Interviewer: The target is an endolysin, with this sequence: MRLSEKGKNHIKSFEGLELRVYPDPATGGEPYTAGYGHTGGDVKPGMKVTQAMADAWFDKDIERFESGVSKLLTAPTTQNQFDAMVSLAYNIGLGNFKSSTLLRKHNEKCYSCAASQFPVWNRAAGKVMNGLTRRRNAERAMYLGQ

The starting design is a 72-residue minibinder: MSLYEKLMKELIEIAKKIKPSKLKELQKKYKLSSEVIKEVLDVVQDSGASPKGIQRKLFRIAIREARKLKSQ

Computed backbone of the complex, before any changes:
Amino acid sequence: MRLSEKGKNHIKSFEGLELRVYPDPATGGEPYTAGYGHTGGDVKPGMKVTQAMADAWFDKDIERFESGVSKLLTAPTTQNQFDAMVSLAYNIGLGNFKSSTLLRKHNEKCYSCAASQFPVWNRAAGKVMNGLTRRRNAERAMYLGQ
Amino acid sequence: MSLYEKLMKELIEIAKKIKPSKLKELQKKYKLSSEVIKEVLDVVQDSGASPKGIQRKLFRIAIREARKLKSQ
Repeated sequence: MRLSEKGKNHIKSFEGLELRVYPDPATGGEPYTAGYGHTGGDVKPGMKVTQAMADAWFDKDIERFESGVSKLLTAPTTQNQFDAMVSLAYNIGLGNFKSSTLLRKHNEKCYSCAASQFPVWNRAAGKVMNGLTRRRNAERAMYLGQ
Repeated sequence: MSLYEKLMKELIEIAKKIKPSKLKELQKKYKLSSEVIKEVLDVVQDSGASPKGIQRKLFRIAIREARKLKSQ
């Protein structure tokens, strides 16, 4: 399965866009980043980055999460459910998603159970973050087709 | 390391662990207004972005504030 345009726009709205090339804060240089977080040797200082380039990079970069989530699904899955789970995996990582109660309940076909697990992923550095709570609630609504 | 790169690195360290004393030190060092400090905290706490997304948003703050320091 692949993200719908709605699923892509959800992720992009939280991550934000930067067309200016910026350095890795740890090195002060390489690897460089631009767009919706595209990092690699194809990003160079002074490079003109367009919206179309950022979108193409996002589509390529998200393939890992589309594929990673798809390989873990063993139950019938709607487009809305897939979009929500990819969005979650993008934010928390495929490792955390793979071991989640959310995925287990989805694969057991308890979709209401799986939906209720989105809000538990609202912490960073041991603290509840309002932005993560809001994002998880939006993803739960997406999962439920709401 | 350029001025904005130094500021970006320090803002990212603040995002990892918010310490009031470190925020005050950073505010004095880079002449950051209380509004800028609130903006940084809002990015960390309220944006809902991934760690990479937070860095991207902090980059915008860092380059803006570094430009202010160079124009003084």

Where do they meet?

Designer: Mainly along the target's loops from Glu15 to Pro25, and at its stretch from Met129 to Arg135. The binder presents helices 1, 3 and 4 and the loop before helix 4. All structures and outcomes here are computed, not measured. Each mutant is compared with the template, meaning the best design so far.

Interviewer: Tell me if Arg56Ile compromises binding.

Designer: No, predicted binding is about the same, and the template stays. Arg56, in binder helix 4, forms a salt bridge with target Glu15, hydrogen-bonds to the Glu15 and Gly16 backbone, and packs against Glu18, Tyr22 and Tyr36. Isoleucine keeps only the Tyr22 contact, so those polar links appear dispensable.

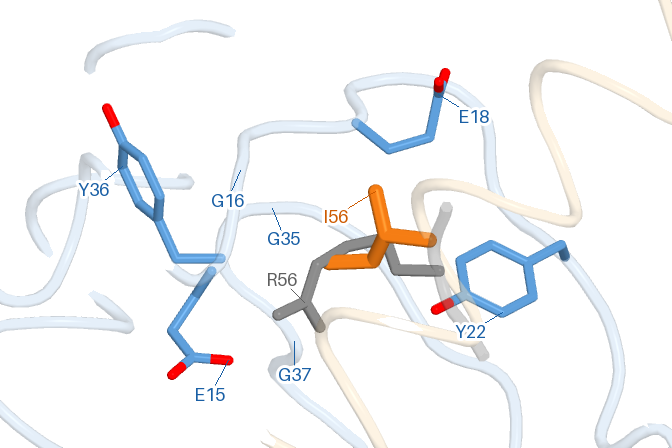
Arg56Ile near target Glu15, Glu18 and Tyr22, with the old side chain gray, the new one orange and target residues blue. Dashes in these pictures mark polar contacts in a single prediction; the text counts only contacts that most of the models share.

Interviewer: Assume Lys9Arg + Asp46Tyr + Gly48Ala were introduced. Is binding predicted to drop?

Designer: Yes, sharply, with no reliable binding pose. In the template, Lys9 grazes target Pro25 and Ala26, Asp46 pairs with target Arg134, and Gly48 hydrogen-bonds through its backbone to target Arg135. Tyrosine removes a charge and alanine may strain the loop, but neither effect is isolated.

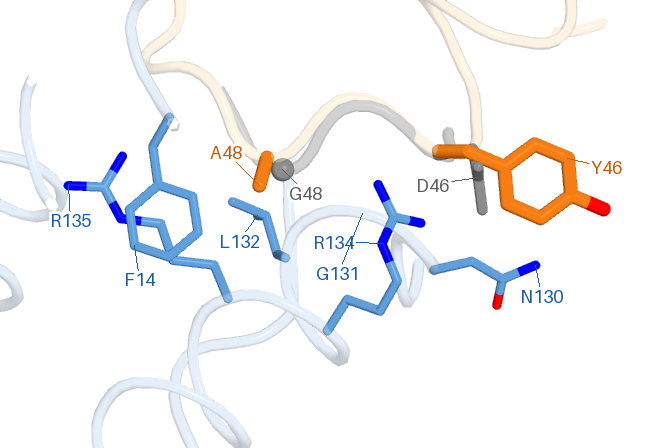
Asp46Tyr and Gly48Ala beside target Arg134 and Arg135.

Interviewer: Which direction does affinity move with Met8Ile + Ala49Tyr?

Designer: Far downward in the prediction, which cannot place the binder confidently. Met8, in helix 1, rests on target Tyr22. Ala49, in the loop, lightly touches target Phe14, Glu15, Asn91, Leu132 and Arg135. A ring may not fit among them, though Met8Ile could contribute.

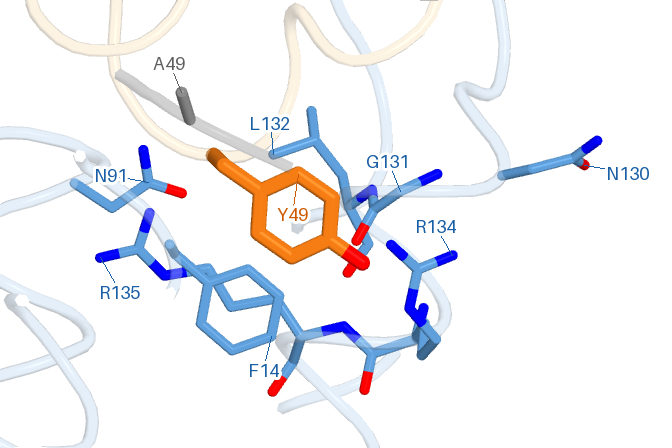
Ala49Tyr, laid onto the template's pose, near target Phe14, Asn91, Leu132 and Arg135.

Interviewer: Tell me if Lys57Tyr + Arg60Tyr compromises binding.

Designer: Yes, predicted binding suffers badly and the pose becomes uncertain. Binder Lys57 skims target Phe14 to Gly16, while Arg60 bonds to the target's Leu17 backbone and forms a salt bridge with Glu18. Neutral rings probably suit this acidic edge poorly.

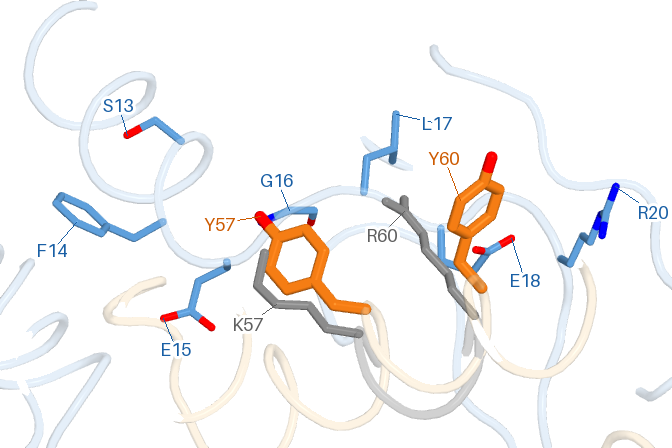
Lys57Tyr and Arg60Tyr facing target Glu15, Leu17 and Glu18.

Interviewer: Assume Ile18Val were introduced. Is binding predicted to drop?

Designer: No, it is predicted to stay level, and the template is unchanged. Neither side chain at this binder loop position makes steady contact with the target.

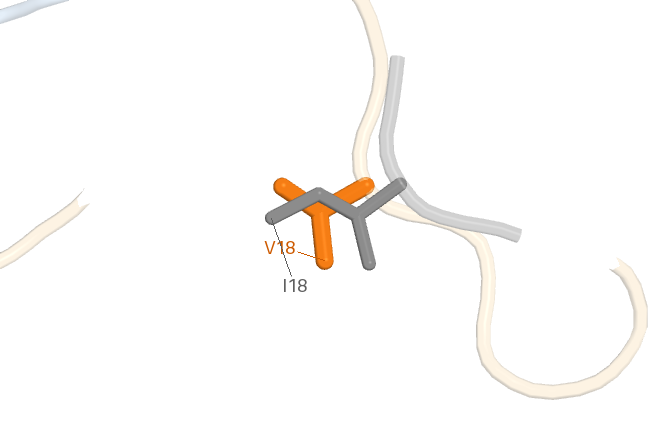
Ile18Val, with no target residue close enough to be drawn.

Interviewer: Which direction does affinity move with Met1Pro + Lys16Arg?

Designer: Essentially nowhere, as modelled, so neither is kept. The binder's first residue has no lasting target contact either way, and arginine in helix 1 brushes target Ala125 just as lysine does.

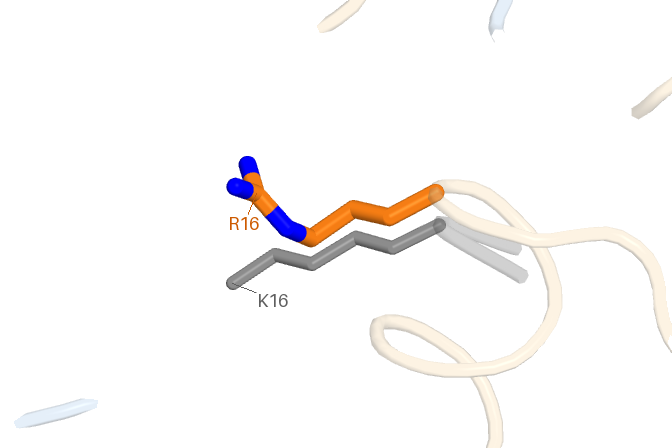
Lys16Arg, with no target residue near enough to show.

Interviewer: Tell me if Ala49Gln compromises binding.

Designer: Yes, it is predicted to be far worse, with no dependable pose. This mutation stands alone, so binder position 49 itself is sensitive. Alanine's light contacts around target Phe14 and Arg135 probably reflect a space too tight for anything long.

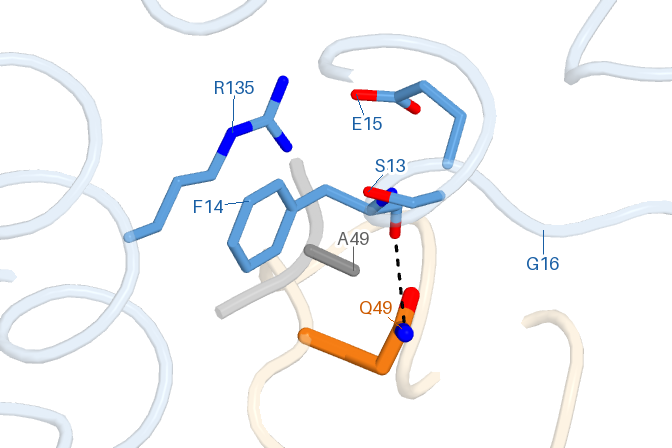
Ala49Gln beside target Phe14, Glu15 and Arg135.

Interviewer: Assume Lys52Glu + Gly53Pro were introduced. Is binding predicted to drop?

Designer: Yes, steeply, and no convincing complex emerges. Early in binder helix 4, Lys52 lies near target Tyr22, Gly37 and Thr39, and Gly53 near target Glu15. Either the charge reversal or proline's rigid ring could be responsible.

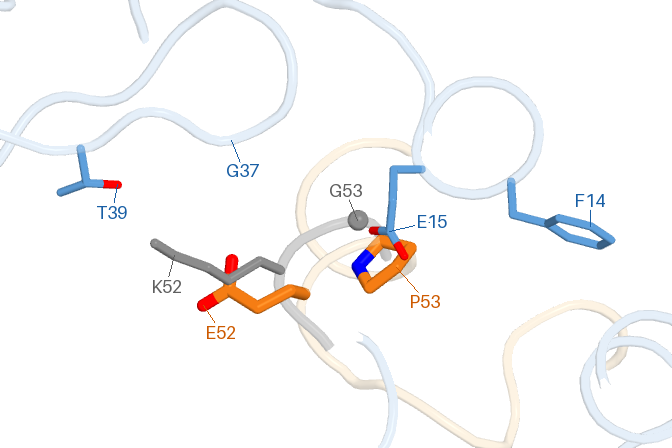
Lys52Glu and Gly53Pro, laid onto the template's pose, near target Glu15, Gly37 and Thr39.

Interviewer: Which direction does affinity move with Ala49Trp + Arg56Leu + Phe59Met?

Designer: Far downward by prediction, again without a trustworthy pose. The binder gives up Arg56's polar links and the Phe59 ring lying against target Glu18, Arg20 and Tyr22. Since glutamine alone is so damaging at 49, tryptophan could be explanation enough.

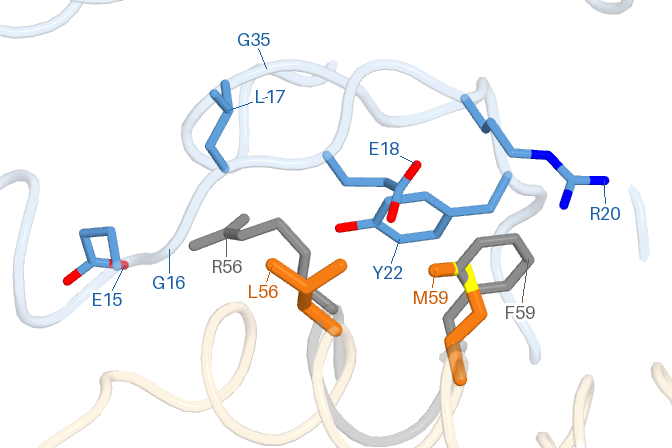
Arg56Leu and Phe59Met near target Glu18, Arg20 and Tyr22.

Interviewer: Tell me if Gln45Met + Gln55Glu + Arg56Ile compromises binding.

Designer: It doesn't; it is predicted to strengthen it, and this becomes the template. Met45, in helix 3, keeps glutamine's packing on target Met129 and backbone bonds to Asn130 and Gly131. Where Gln55 only grazes target Pro25, Glu55 packs against Pro25 and Tyr22 and hydrogen-bonds to the tyrosine. Ile56 again trades polar links for simple packing on Tyr22. Binder Ile18 and Lys52 also settle against target Ala125 and Gly37, respectively. Glu55's new bond is a plausible reason, but is not isolated.

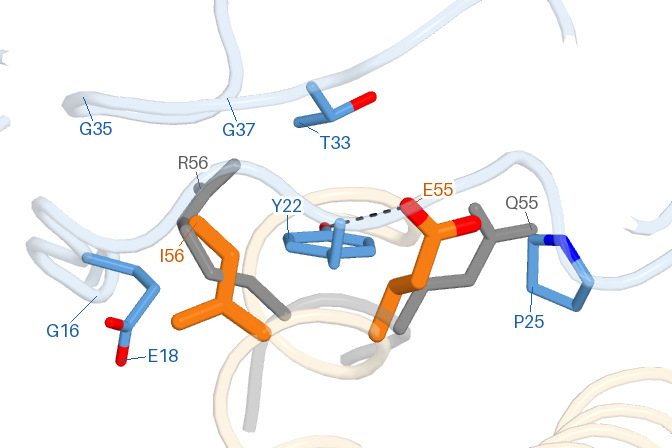
Gln55Glu and Arg56Ile around target Tyr22 and Pro25.

Interviewer: Assume Met8His were introduced. Is binding predicted to drop?

Designer: No, it is predicted to rise, and His8 joins the template. Both side chains pack on target Tyr22 and Pro25. Elsewhere, binder Ile63 gains contact with target Arg20, while Ile18 leaves target Ala125 and Lys127. A flat ring may fit tyrosine and proline better, though the contacts alone don't explain the gain.

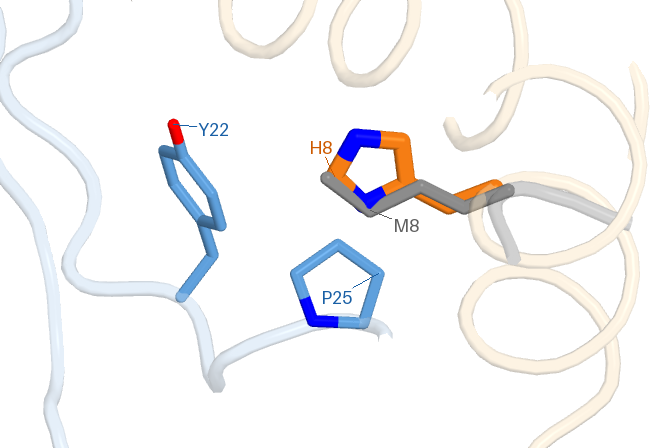
Met8His against target Tyr22 and Pro25.

Interviewer: Which direction does affinity move with Lys57Glu + Phe59Leu?

Designer: Steeply downward, as computed. Binder Leu59 still meets target Glu18 and Tyr22 but no longer Arg20. Glu57 brushes only target Gly16, and its charge may be unwelcome near Glu15. The salt bridge from binder Asp46 to target Arg134 also disappears.

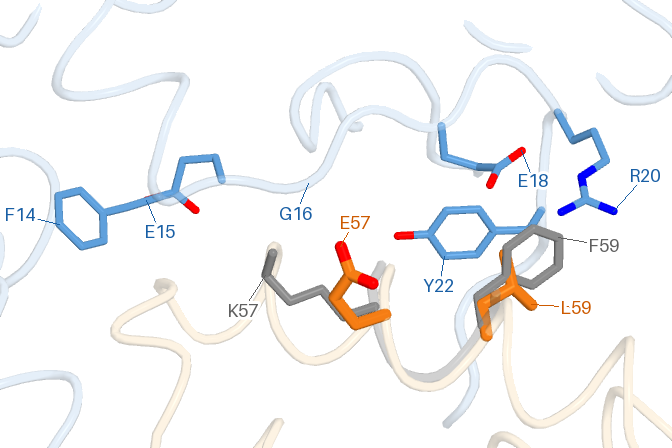
Lys57Glu and Phe59Leu near target Glu15, Arg20 and Tyr22.

Interviewer: Tell me if Tyr4Glu + Asp46Asn + Ser47Asn compromises binding.

Designer: Yes, predicted binding is weaker. Binder position 4 loses its slight touch on target Pro23. Asn46 keeps the backbone bond to target Arg134 and adds one to Gly131, but cannot form the salt bridge. Asn47 merely adds a brush with target Leu132, and binder Met45 loses its hold on target Met129 to Gly131. That side of the interface seems to loosen.

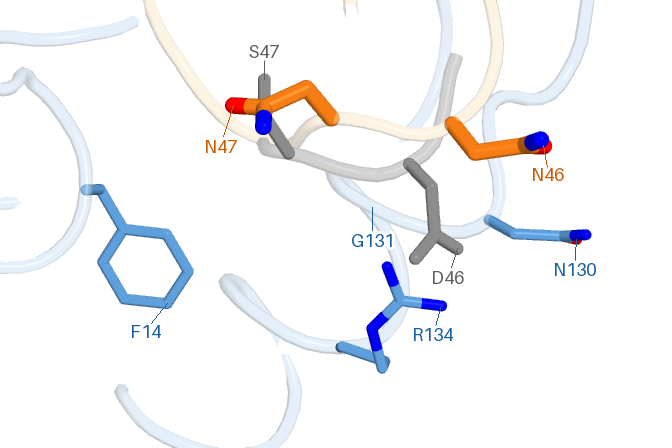
Asp46Asn and Ser47Asn beside target Asn130, Gly131 and Arg134.

Interviewer: Assume His8Gly + Arg60Asn were introduced. Is binding predicted to drop?

Designer: Yes, by a large margin. Glycine leaves nothing to pack on target Tyr22 and Pro25. Asn60 still bonds to the target's Leu17 backbone, but its link to Glu18 becomes an ordinary hydrogen bond. Binder Met45 loses its backbone bonds too, and new contacts from binder Tyr4 and Gly53 evidently don't compensate.

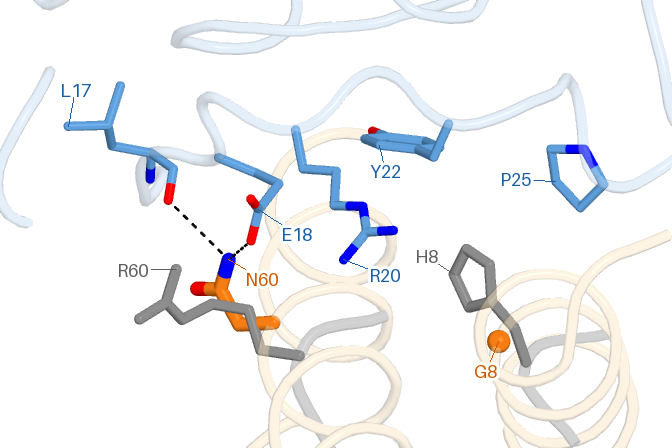
His8Gly and Arg60Asn with target Leu17, Glu18, Tyr22 and Pro25.

Interviewer: Which direction does affinity move with Lys9Thr + Ile56Phe?

Designer: A long way down, in the prediction. Binder Thr9 replaces lysine's packing on target Pro25 with a hydrogen bond to its backbone, and His8 loses Pro25 too. In this template Ile56 packs on target Gly16, Tyr22 and Tyr36, whereas phenylalanine meets Glu18 and Tyr22. The ring may fit less snugly, but either mutation could be at fault.

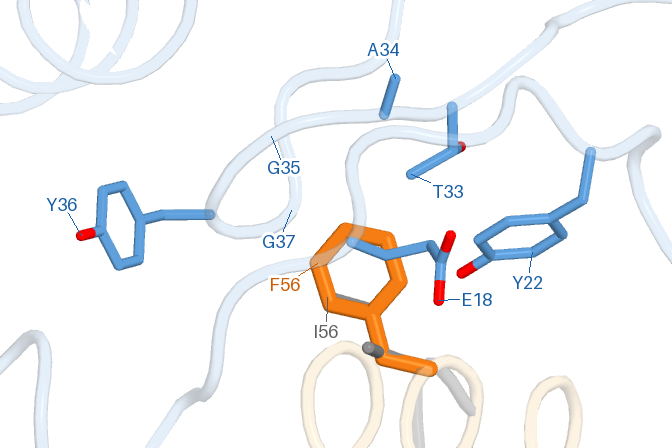
Ile56Phe among target Glu18, Tyr22 and Tyr36.

Interviewer: Tell me if Gly53Ala + Ile63Lys compromises binding.

Designer: Yes, severely, according to the prediction. Binder Ala53 presses on target Glu15, and Ser50 loses its backbone bond to that residue, which suggests crowding. Lys63 gives up isoleucine's packing on target Arg20 and brings a like charge near it.

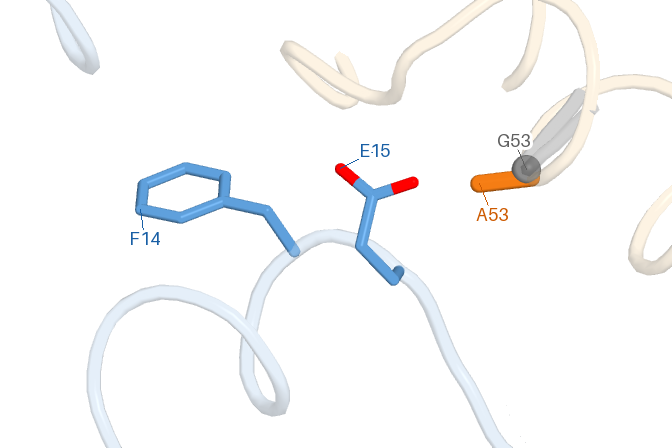
Gly53Ala beside target Phe14 and Glu15.

Interviewer: Assume Glu55Val + Ile56Tyr were introduced. Is binding predicted to drop?

Designer: Yes, greatly, and the binder finds no settled position. Valine cannot make Glu55's hydrogen bond to target Tyr22, and tyrosine may be too bulky where Ile56 meets target Gly16 and Tyr36.

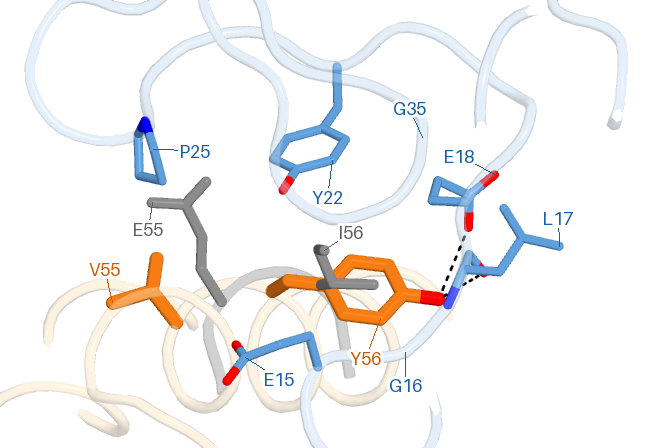
Glu55Val and Ile56Tyr near target Gly16, Tyr22 and Pro25.

Interviewer: Which direction does affinity move with Glu5Gln + Ile63Val?

Designer: Upward, as predicted, making this the template. Gln5, in helix 1, keeps glutamate's packing on target Pro23 and adds a hydrogen bond to the Gly28 backbone. Binder Tyr4 now packs on Pro23 too, while Val63 retreats to a light touch on target Arg20. An amide can donate a hydrogen bond where glutamate cannot, which may explain the gain, though the mutations come together.

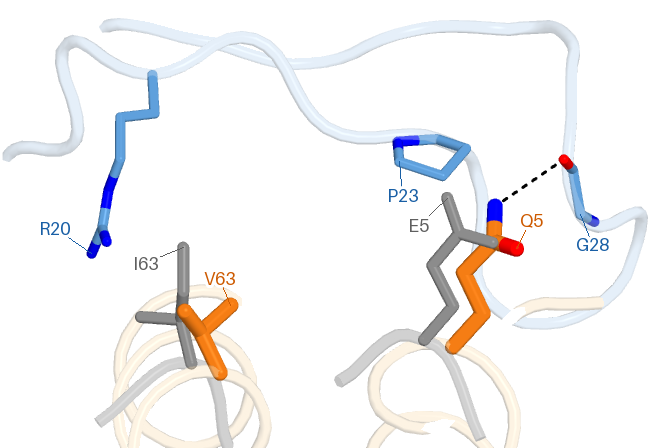
Glu5Gln and Ile63Val with target Arg20, Pro23 and Gly28.

Interviewer: Which design comes out best overall?

Designer: That one, with a confidently modelled interface and far better predicted binding than the start. It carries Glu5Gln + Met8His + Gln45Met + Gln55Glu + Arg56Ile + Ile63Val, and reads: MSLYQKLHKELIEIAKKIKPSKLKELQKKYKLSSEVIKEVLDVVMDSGASPKGIEIKLFRIAVREARKLKSQ

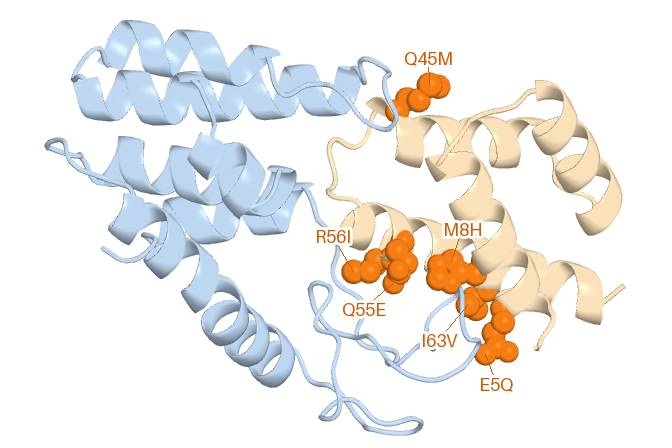
The whole final complex, with the target pale blue, the binder pale orange and side chains that differ from the start as orange spheres.

Interviewer: So what does this target want from a binder?

Designer: The predictions favor close packing around target Tyr22, Pro23 and Pro25. The binder supplies histidine at 8, a hydrogen-bond acceptor at 55, compact hydrophobic isoleucine at 56 and an aromatic ring at 59, supported by Tyr4, Lys9 and Ile12, with an amide at 5 reaching target Gly28. They also favor keeping binder Asp46 opposite target Arg134, Arg60 opposite target Glu18, and the backbone bonds from binder positions 45, 48 and 50.

The clearest thing to avoid is bulk at binder position 49. Replacing Gly48 or Gly53, putting a ring at 56, or reversing the charge at 52 or 57 also looks risky, though that evidence comes only from combined mutations.